# Design review: a nanobody interface with ClpS

Target, the bacterial ATP-dependent Clp protease adaptor ClpS: MENTAVAPAATPSTSPKGKSEEQHERLFHVVLLDDDEHTYDYVIEMLQKLFVFSTEVAFQHAVEVDTTGRTIVITCERPQAEFARDQIQAYGADPRMPNSKGSMSAVLVPVGNTDVG

Starting nanobody (VHH): DVQLVESGGGLVQPGGSLRLSCAASGRTSSLFVMGWFRQAPGKEREFIGAILWSEGTTYYALSEYGRFTISRDNSKNTLYLQMNSLRPEDTAVYYCAAALSGERSRGGGFAYWGQGTLVTVSS

Folding the sequences together gives this model.
Amino acid sequence: MENTAVAPAATPSTSPKGKSEEQHERLFHVVLLDDDEHTYDYVIEMLQKLFVFSTEVAFQHAVEVDTTGRTIVITCERPQAEFARDQIQAYGADPRMPNSKGSMSAVLVPVGNTDVG
Amino acid sequence: DVQLVESGGGLVQPGGSLRLSCAASGRTSSLFVMGWFRQAPGKEREFIGAILWSEGTTYYALSEYGRFTISRDNSKNTLYLQMNSLRPEDTAVYYCAAALSGERSRGGGFAYWGQGTLVTVSS
């Protein structure tokens, strides 16, 4: 016998839950920064590969970063935001640009911080 | 290389409309992104919007949302800017710009620029 009584579709709303939610409460913008070392081809290609963006969305981000200096590519909890930033910064140089020495840069900005501008 | 020539500028009254054209020639099979910029006297150049050439997807600067429309005619290698509800603040030299696929770009992403066409909105 046993115990099979276990199929409690235990609703997850019971208490002390929340600890994983509390650990990931703070959201961060992953902000791609402009530079002179990467082409439109590179930015669109990188964003499509790293974030699985459609061509339209990747294009919109590429134009935004080129024309304003920065673009928010994703907003998520710290571990995922750090991973995304690290992927951007590990993607590599633009082979189309002889002065490209490496990846583009990204920074994390906490949500609700007006210093981002 | 690609060469860009703007046309269609002129004097228009507030509330009026104007359509600018930008004809591209040369290596037009490589056109990837084209855009419109403007520069008013004494001010920095301002981005208006851009189009992904093969797909027609557009992006507009937020401040110009709704009054200006970018389109293109691939068969004529021509980019357009339709400007409606013009205001004196729209007075500027308007520039067409292009980025080619697979080619090096230096600063700003757009390597090729037209000479500009003047738009004056005056009451």

## The site

The nanobody sits against two helical stretches of ClpS. One carries target Y40, D41 and I44. The other runs from target T55 to T67 and presents the hydrophobic F59 and V63 among polar and acidic neighbours. Target loops border the site, one holding D34, D35 and D36 and another R96 and M97.

In the starting design, CDR1 rests on the target's Y40 helix and reaches across to F59. CDR2 and framework residue F47 cover the second helix, while CDR3 meets target Y40, D41 and M97. Numbering is sequential along each chain and follows no antibody scheme.

Every structure and every shift in binding described here is computed, not measured. Each mutant is made from the best design so far, called the incumbent, and judged against it.

## CDR1 and the base of CDR2

F32K, compared with the starting design, is predicted to roughly preserve affinity for the target. In CDR1, the phenylalanine lies against target Y40, D41 and I44. The lysine instead forms a salt bridge with target D66 and touches T67, with the nanobody in a different pose. The new charge pair may offset the lost packing, but the tie is between two ways of docking. The incumbent keeps F32.

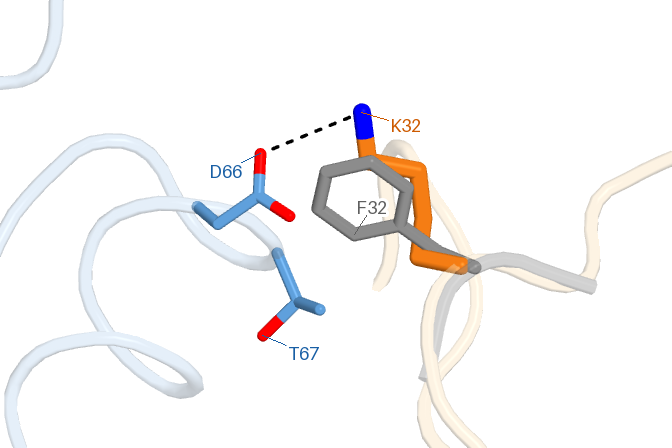
F32K with target D66 and T67, the old binder laid onto the new pose; the old side chain is gray, the new one orange and the target residues blue. Here and below, any dashes link polar atoms that lie close in one sampled model; the discussion ignores those that don't recur across predictions.

Versus the incumbent, the A50V mutant is predicted to be a much weaker binder. A50, at the base of CDR2, sits against target V63, and with valine there the nanobody has no reliable placement. Two extra methyl groups probably overfill a close contact, so alanine stays.

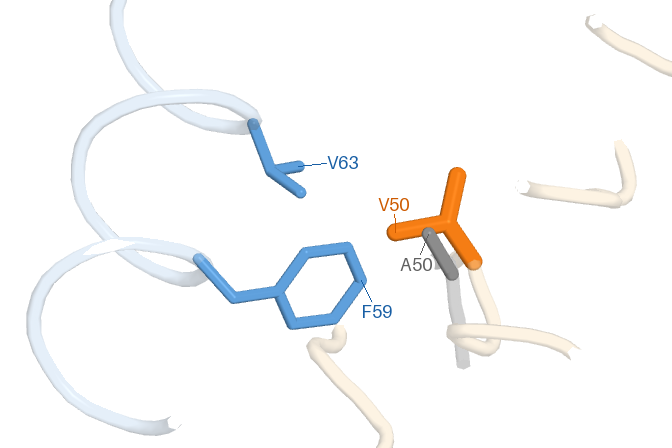
A50V with target F59 and V63.

## CDR3 beside target Y40 and D41

What G102E does, in the prediction, is sharply reduce binding. G102 in CDR3 hydrogen bonds to target D41 through its backbone, whereas the mutant yields no dependable complex. Glutamate brings both bulk and a negative charge next to an aspartate, and this mutant alone cannot separate the two effects.

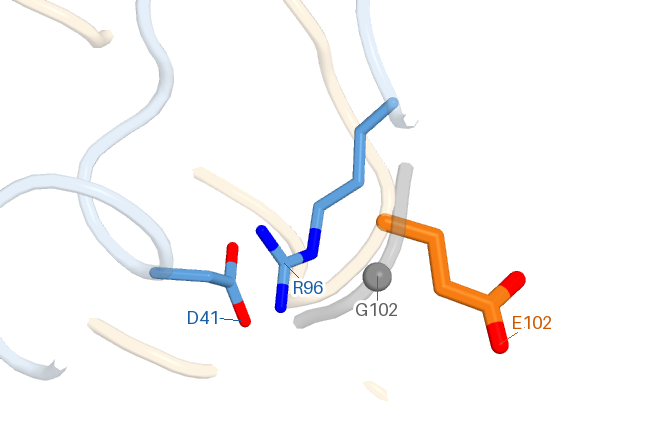
G102E laid onto the earlier design's pose, with target D41 and R96.

G102P is expected to reduce affinity far below the incumbent's. The docking becomes uncertain, leaving no sign of the backbone bond to target D41 that can be trusted. Proline has no amide hydrogen to donate and restricts the backbone, so the position seems vulnerable even without added charge. Glycine is retained.

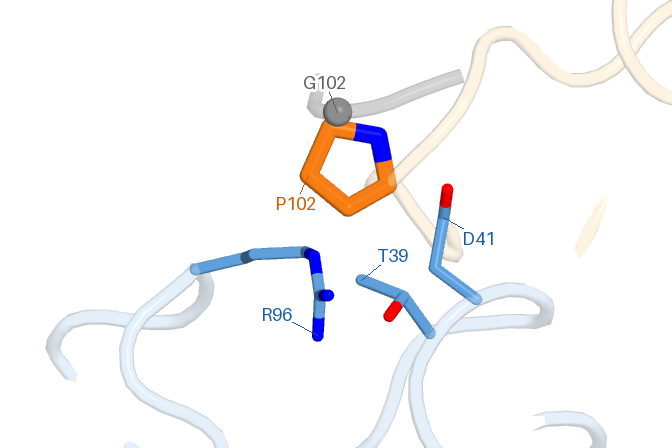
G102P laid onto the earlier design's pose, with target T39, D41 and R96.

Against the incumbent, the F110Y mutant is modelled as about an equally good binder. F110 in CDR3 only grazes target Y40 and D66, while the tyrosine packs against Y40 and hydrogen bonds to it. Elsewhere, binder Y59 trades its contact with target E64 for one with target F59. The new hydrogen bond may only repay the cost of taking a hydroxyl out of water. The change is not carried forward.

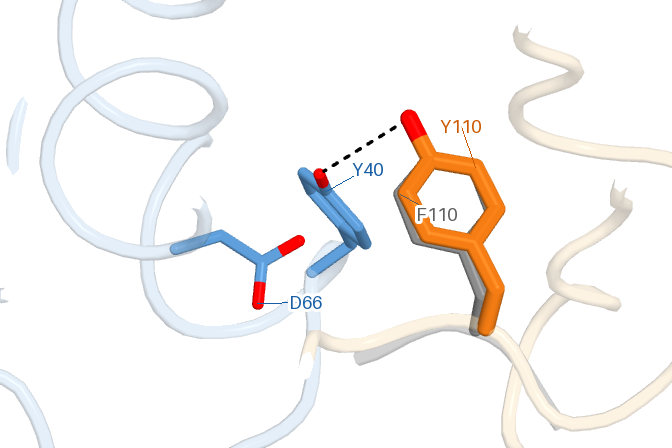
F110Y with target Y40 and D66.

The computed effect of A99W is a large loss of binding. A99 in CDR3 touches the ring of target Y40, and the tryptophan mutant cannot be placed with confidence. An indole might seem a natural partner for a tyrosine, but it probably needs much more room than this spot offers. The starting design remains the incumbent.

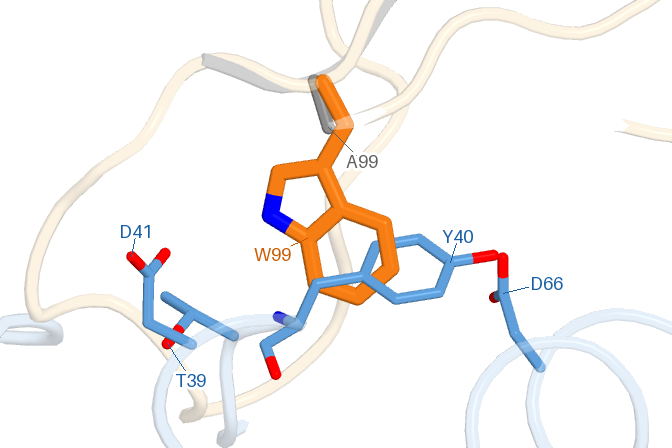
A99W laid onto the earlier design's pose, with target T39, Y40, D41 and D66.

## CDR1 and CDR2 across the helices

F32L, compared with the incumbent, is predicted to enhance affinity for the target. Leucine keeps this CDR1 position against target Y40 and D41 and gives up the contact with I44, so the contacts alone do not explain the gain. A smaller nonpolar side chain may simply settle more easily beside the target's tyrosine. The F32L mutant becomes the incumbent.

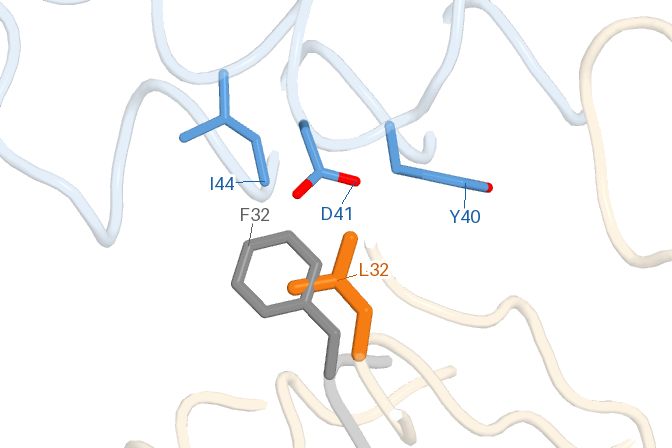
F32L with target Y40, D41 and I44.

Versus this new incumbent, the L52I mutant is expected to be by far the weaker binder. L52 in CDR2 leans on target F59, and its isomer gives no trustworthy pose. Since size and hydrophobicity hardly differ, shape is the likely cause: isoleucine branches closer to the backbone and may meet the ring poorly. Leucine stays.

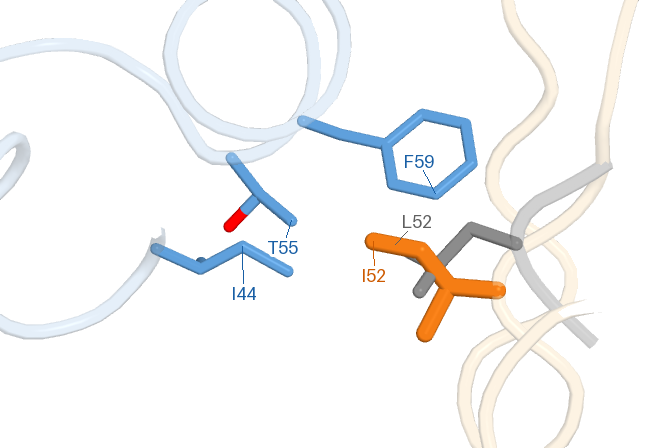
L52I with target I44, T55 and F59.

What Y59F does, as modelled, is cut binding severely. Binder Y59 in CDR2 lies across target Q60, V63 and E64, and without its hydroxyl the complex is no longer well defined. No hydrogen bond to the target is assigned to that hydroxyl, which leaves the size of the loss unexplained. The tyrosine is kept.

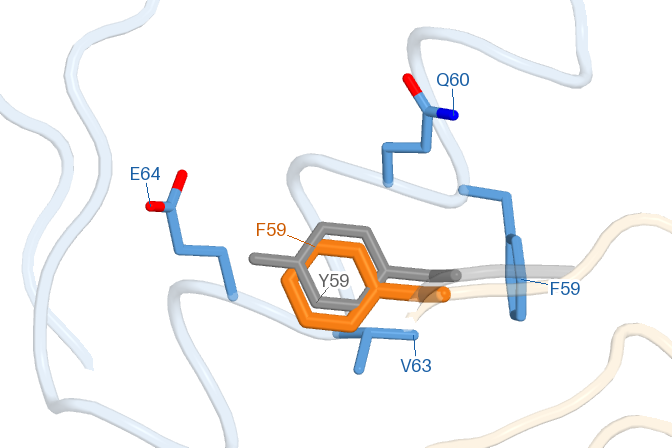
Binder Y59F with target F59, Q60, V63 and E64.

## Around target Y40, D41 and D66

G109V is predicted to lower affinity greatly relative to the incumbent. The backbone of G109 in CDR3 hydrogen bonds to target D66, while the valine mutant finds no convincing placement. A branched side chain may block that close approach or disfavor a backbone shape open to glycine. The change is dropped.

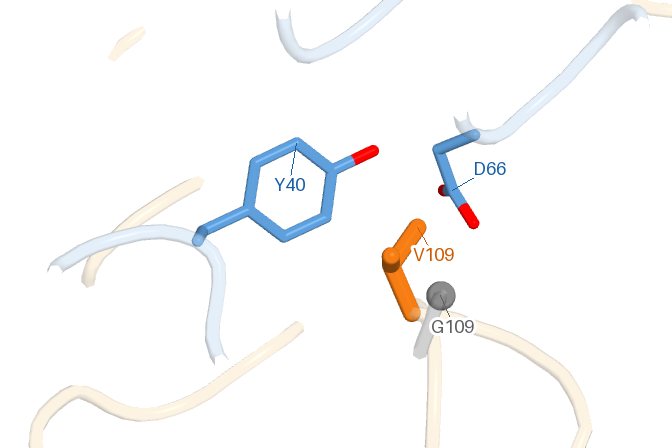
G109V laid onto the earlier design's pose, with target Y40 and D66.

Next to the incumbent, the A99V mutant is computed to be the stronger binder. Valine rests on target Y40 just as alanine does, so this CDR3 position gains no new partner. A modest increase in nonpolar volume plausibly fills the space beside the ring, where tryptophan would overfill it. A99V joins F32L in the incumbent.

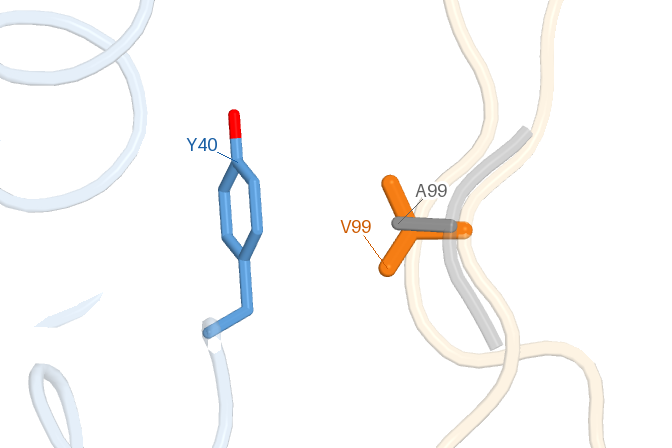
A99V with target Y40.

The expected effect of V99F is a steep fall in binding. The valine's contact with target Y40 gives way to a complex with no reliable geometry. Taken with the other residues tried at binder position 99, this suggests a narrow size window, with alanine somewhat small and both aromatics too large. Valine is retained.

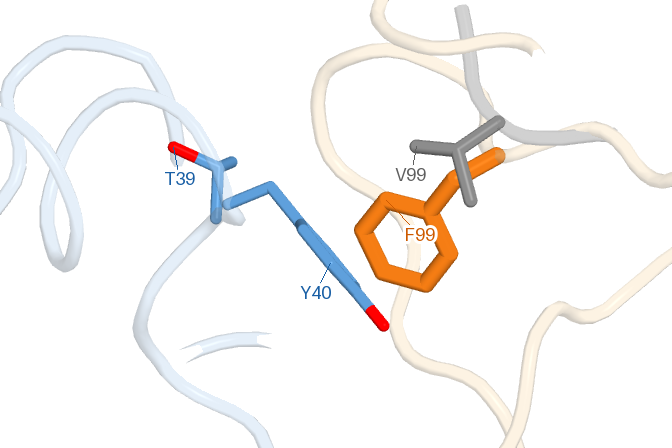
V99F with target T39 and Y40.

L32N, compared with the incumbent, is predicted to reduce affinity by a wide margin. In this incumbent, the CDR1 leucine packs against target Y40 alone, and asparagine exchanges that contact for a hydrogen bond to target D41. The pose shifts, and binder S101 loses its own hydrogen bond to that aspartate. Binder Y59 also moves from target E64 to F59, and binder R104 picks up target D36.

The new polar contact thus appears to cost both an existing bond and the nonpolar cover on target Y40. Lysine may have escaped a similar penalty because it found a salt bridge in another pose. L32 stays.

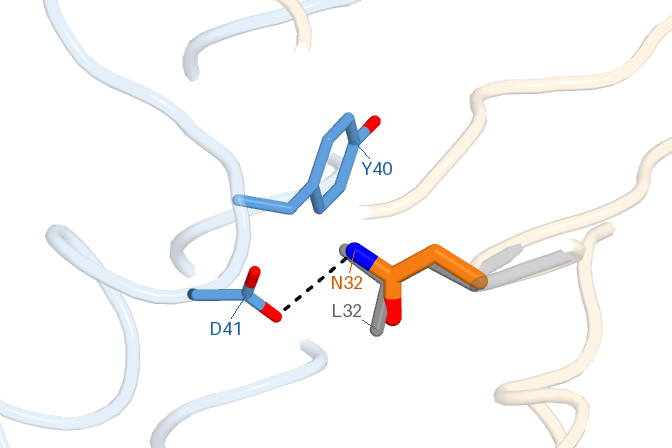
L32N with target Y40 and D41, the old binder laid onto the new pose.

Versus the incumbent, the S101P mutant is modelled as a far weaker binder. S101 in CDR3 hydrogen bonds to target D41, and with proline the docking is unresolved. Proline offers neither a hydroxyl nor an amide hydrogen, and it may also distort the neighbouring binder G102. Serine is kept.

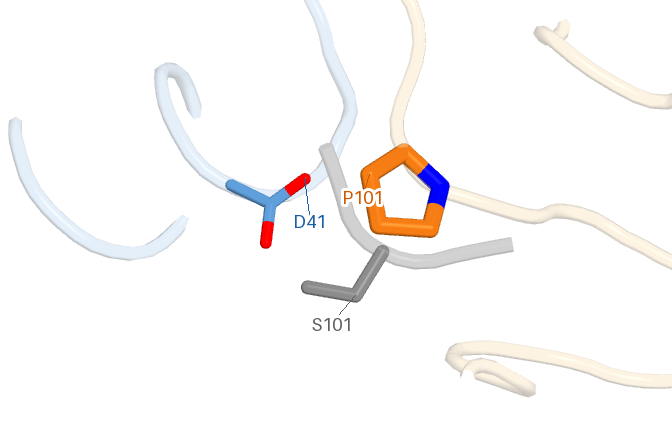
S101P laid onto the earlier design's pose, with target D41.

## Around target F59 and the neighbouring helix

What T57I does, in the prediction, is boost binding greatly. T57 in CDR2 touches target E56 and F59, and isoleucine keeps both contacts while reaching T55. It has the same branching as threonine but replaces the hydroxyl with an ethyl group, which probably suits the surface beside the target's aromatic ring.

Across the interface, binder R104 in CDR3 gains a salt bridge with target D34, a hydrogen bond to the backbone of D35 and packing against D36. These contacts may contribute, although their share cannot be separated from that of the local packing. T57I is carried forward with F32L and A99V.

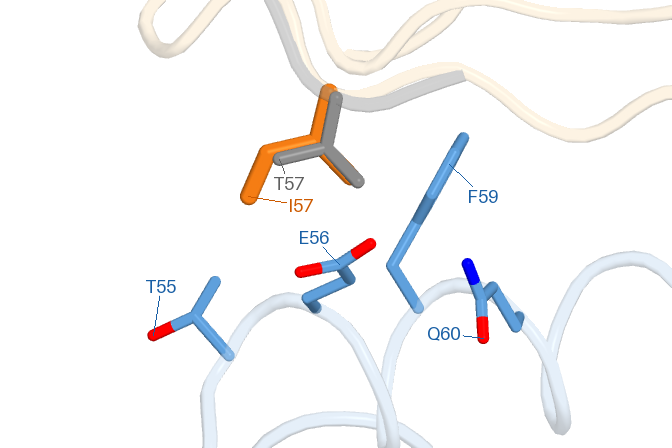
T57I with target T55, E56, F59 and Q60.

G102R is expected to leave affinity much lower than the incumbent's. Despite its complementary charge, the arginine only brushes target D41, and the glycine's backbone hydrogen bond is gone. Binder R104 also loses its hold on target D34, D35 and D36. With glutamate, proline and arginine all faring badly, the likeliest reading is that this part of CDR3 depends on glycine's small size or backbone freedom.

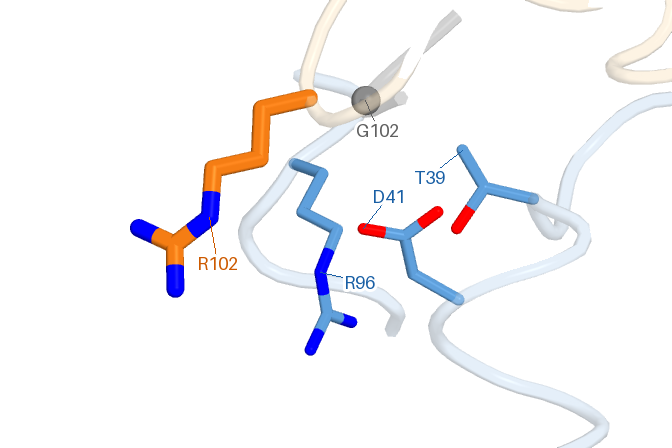
G102R with target T39, D41 and R96.

Against the incumbent, the V33L mutant is predicted to be the weaker binder. Either side chain at this CDR1 position spans target Y40 and F59, but in the mutant, binder R104 again loses its contacts with target D34, D35 and D36. The longer leucine may alter the seating of the loops enough to disengage that arginine. V33 is retained.

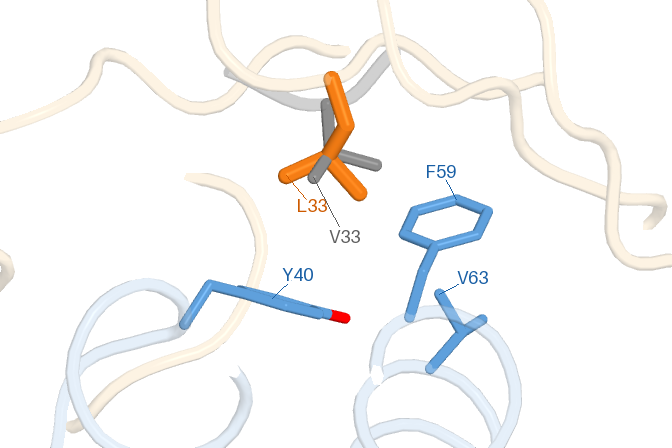
V33L with target Y40, F59 and V63.

## The assembled interface

The best design overall carries F32L, T57I and A99V. It is predicted to bind far better than the start, and its interface is modelled with confidence.

Final nanobody: DVQLVESGGGLVQPGGSLRLSCAASGRTSSLLVMGWFRQAPGKEREFIGAILWSEGITYYALSEYGRFTISRDNSKNTLYLQMNSLRPEDTAVYYCAAVLSGERSRGGGFAYWGQGTLVTVSS

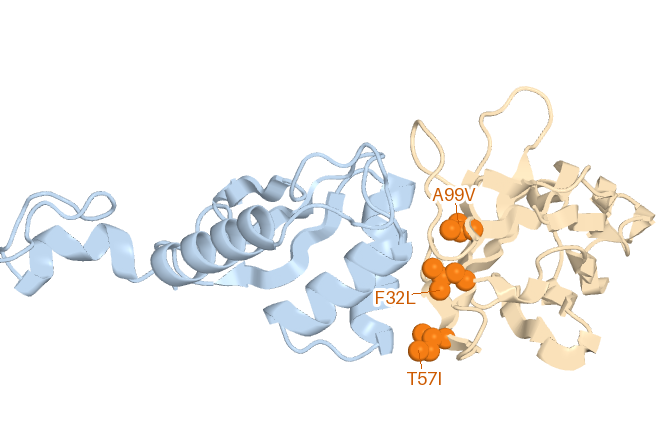
The whole final complex, with the target pale blue, the binder pale orange and the side chains that differ from the start as orange spheres.

## What ClpS wants from a binder

The predictions favor closely fitted nonpolar side chains over target Y40, F59 and V63. Binder L32, V33 and V99 surround target Y40, while binder V33, L52 and I57 cover target F59. All three retained changes put a medium-sized aliphatic residue against one of these two rings. Target V63 is met by binder F47, A50 and Y59, with alanine preferred to valine at position 50 and tyrosine to phenylalanine at 59.

On the acidic side of the site, the favored design relies heavily on the CDR3 backbone. Binder S101 and the backbone of G102 hydrogen bond to target D41, and the backbones of binder G107 and G109 bond to target D36 and D66 respectively. Binder R104 forms salt bridges with target D34 and D66, hydrogen bonds to the backbone of D35 and H38, and lies against D36, H38, T39 and M97. Binder F47, R104 and G107 are unchanged in every mutant, so the case for them rests on modelled contacts.

The predictions argue against aromatics at binder position 99, asparagine at 32, leucine at 33, isoleucine at 52, proline at 101, and replacing the glycines at 102 and 109. A new hydrogen bond or salt bridge at the changed residue brings no predicted gain at 32 or 110. What they favor is careful adjustment of aliphatic packing around the two target rings, with the polar contacts of CDR3 left intact.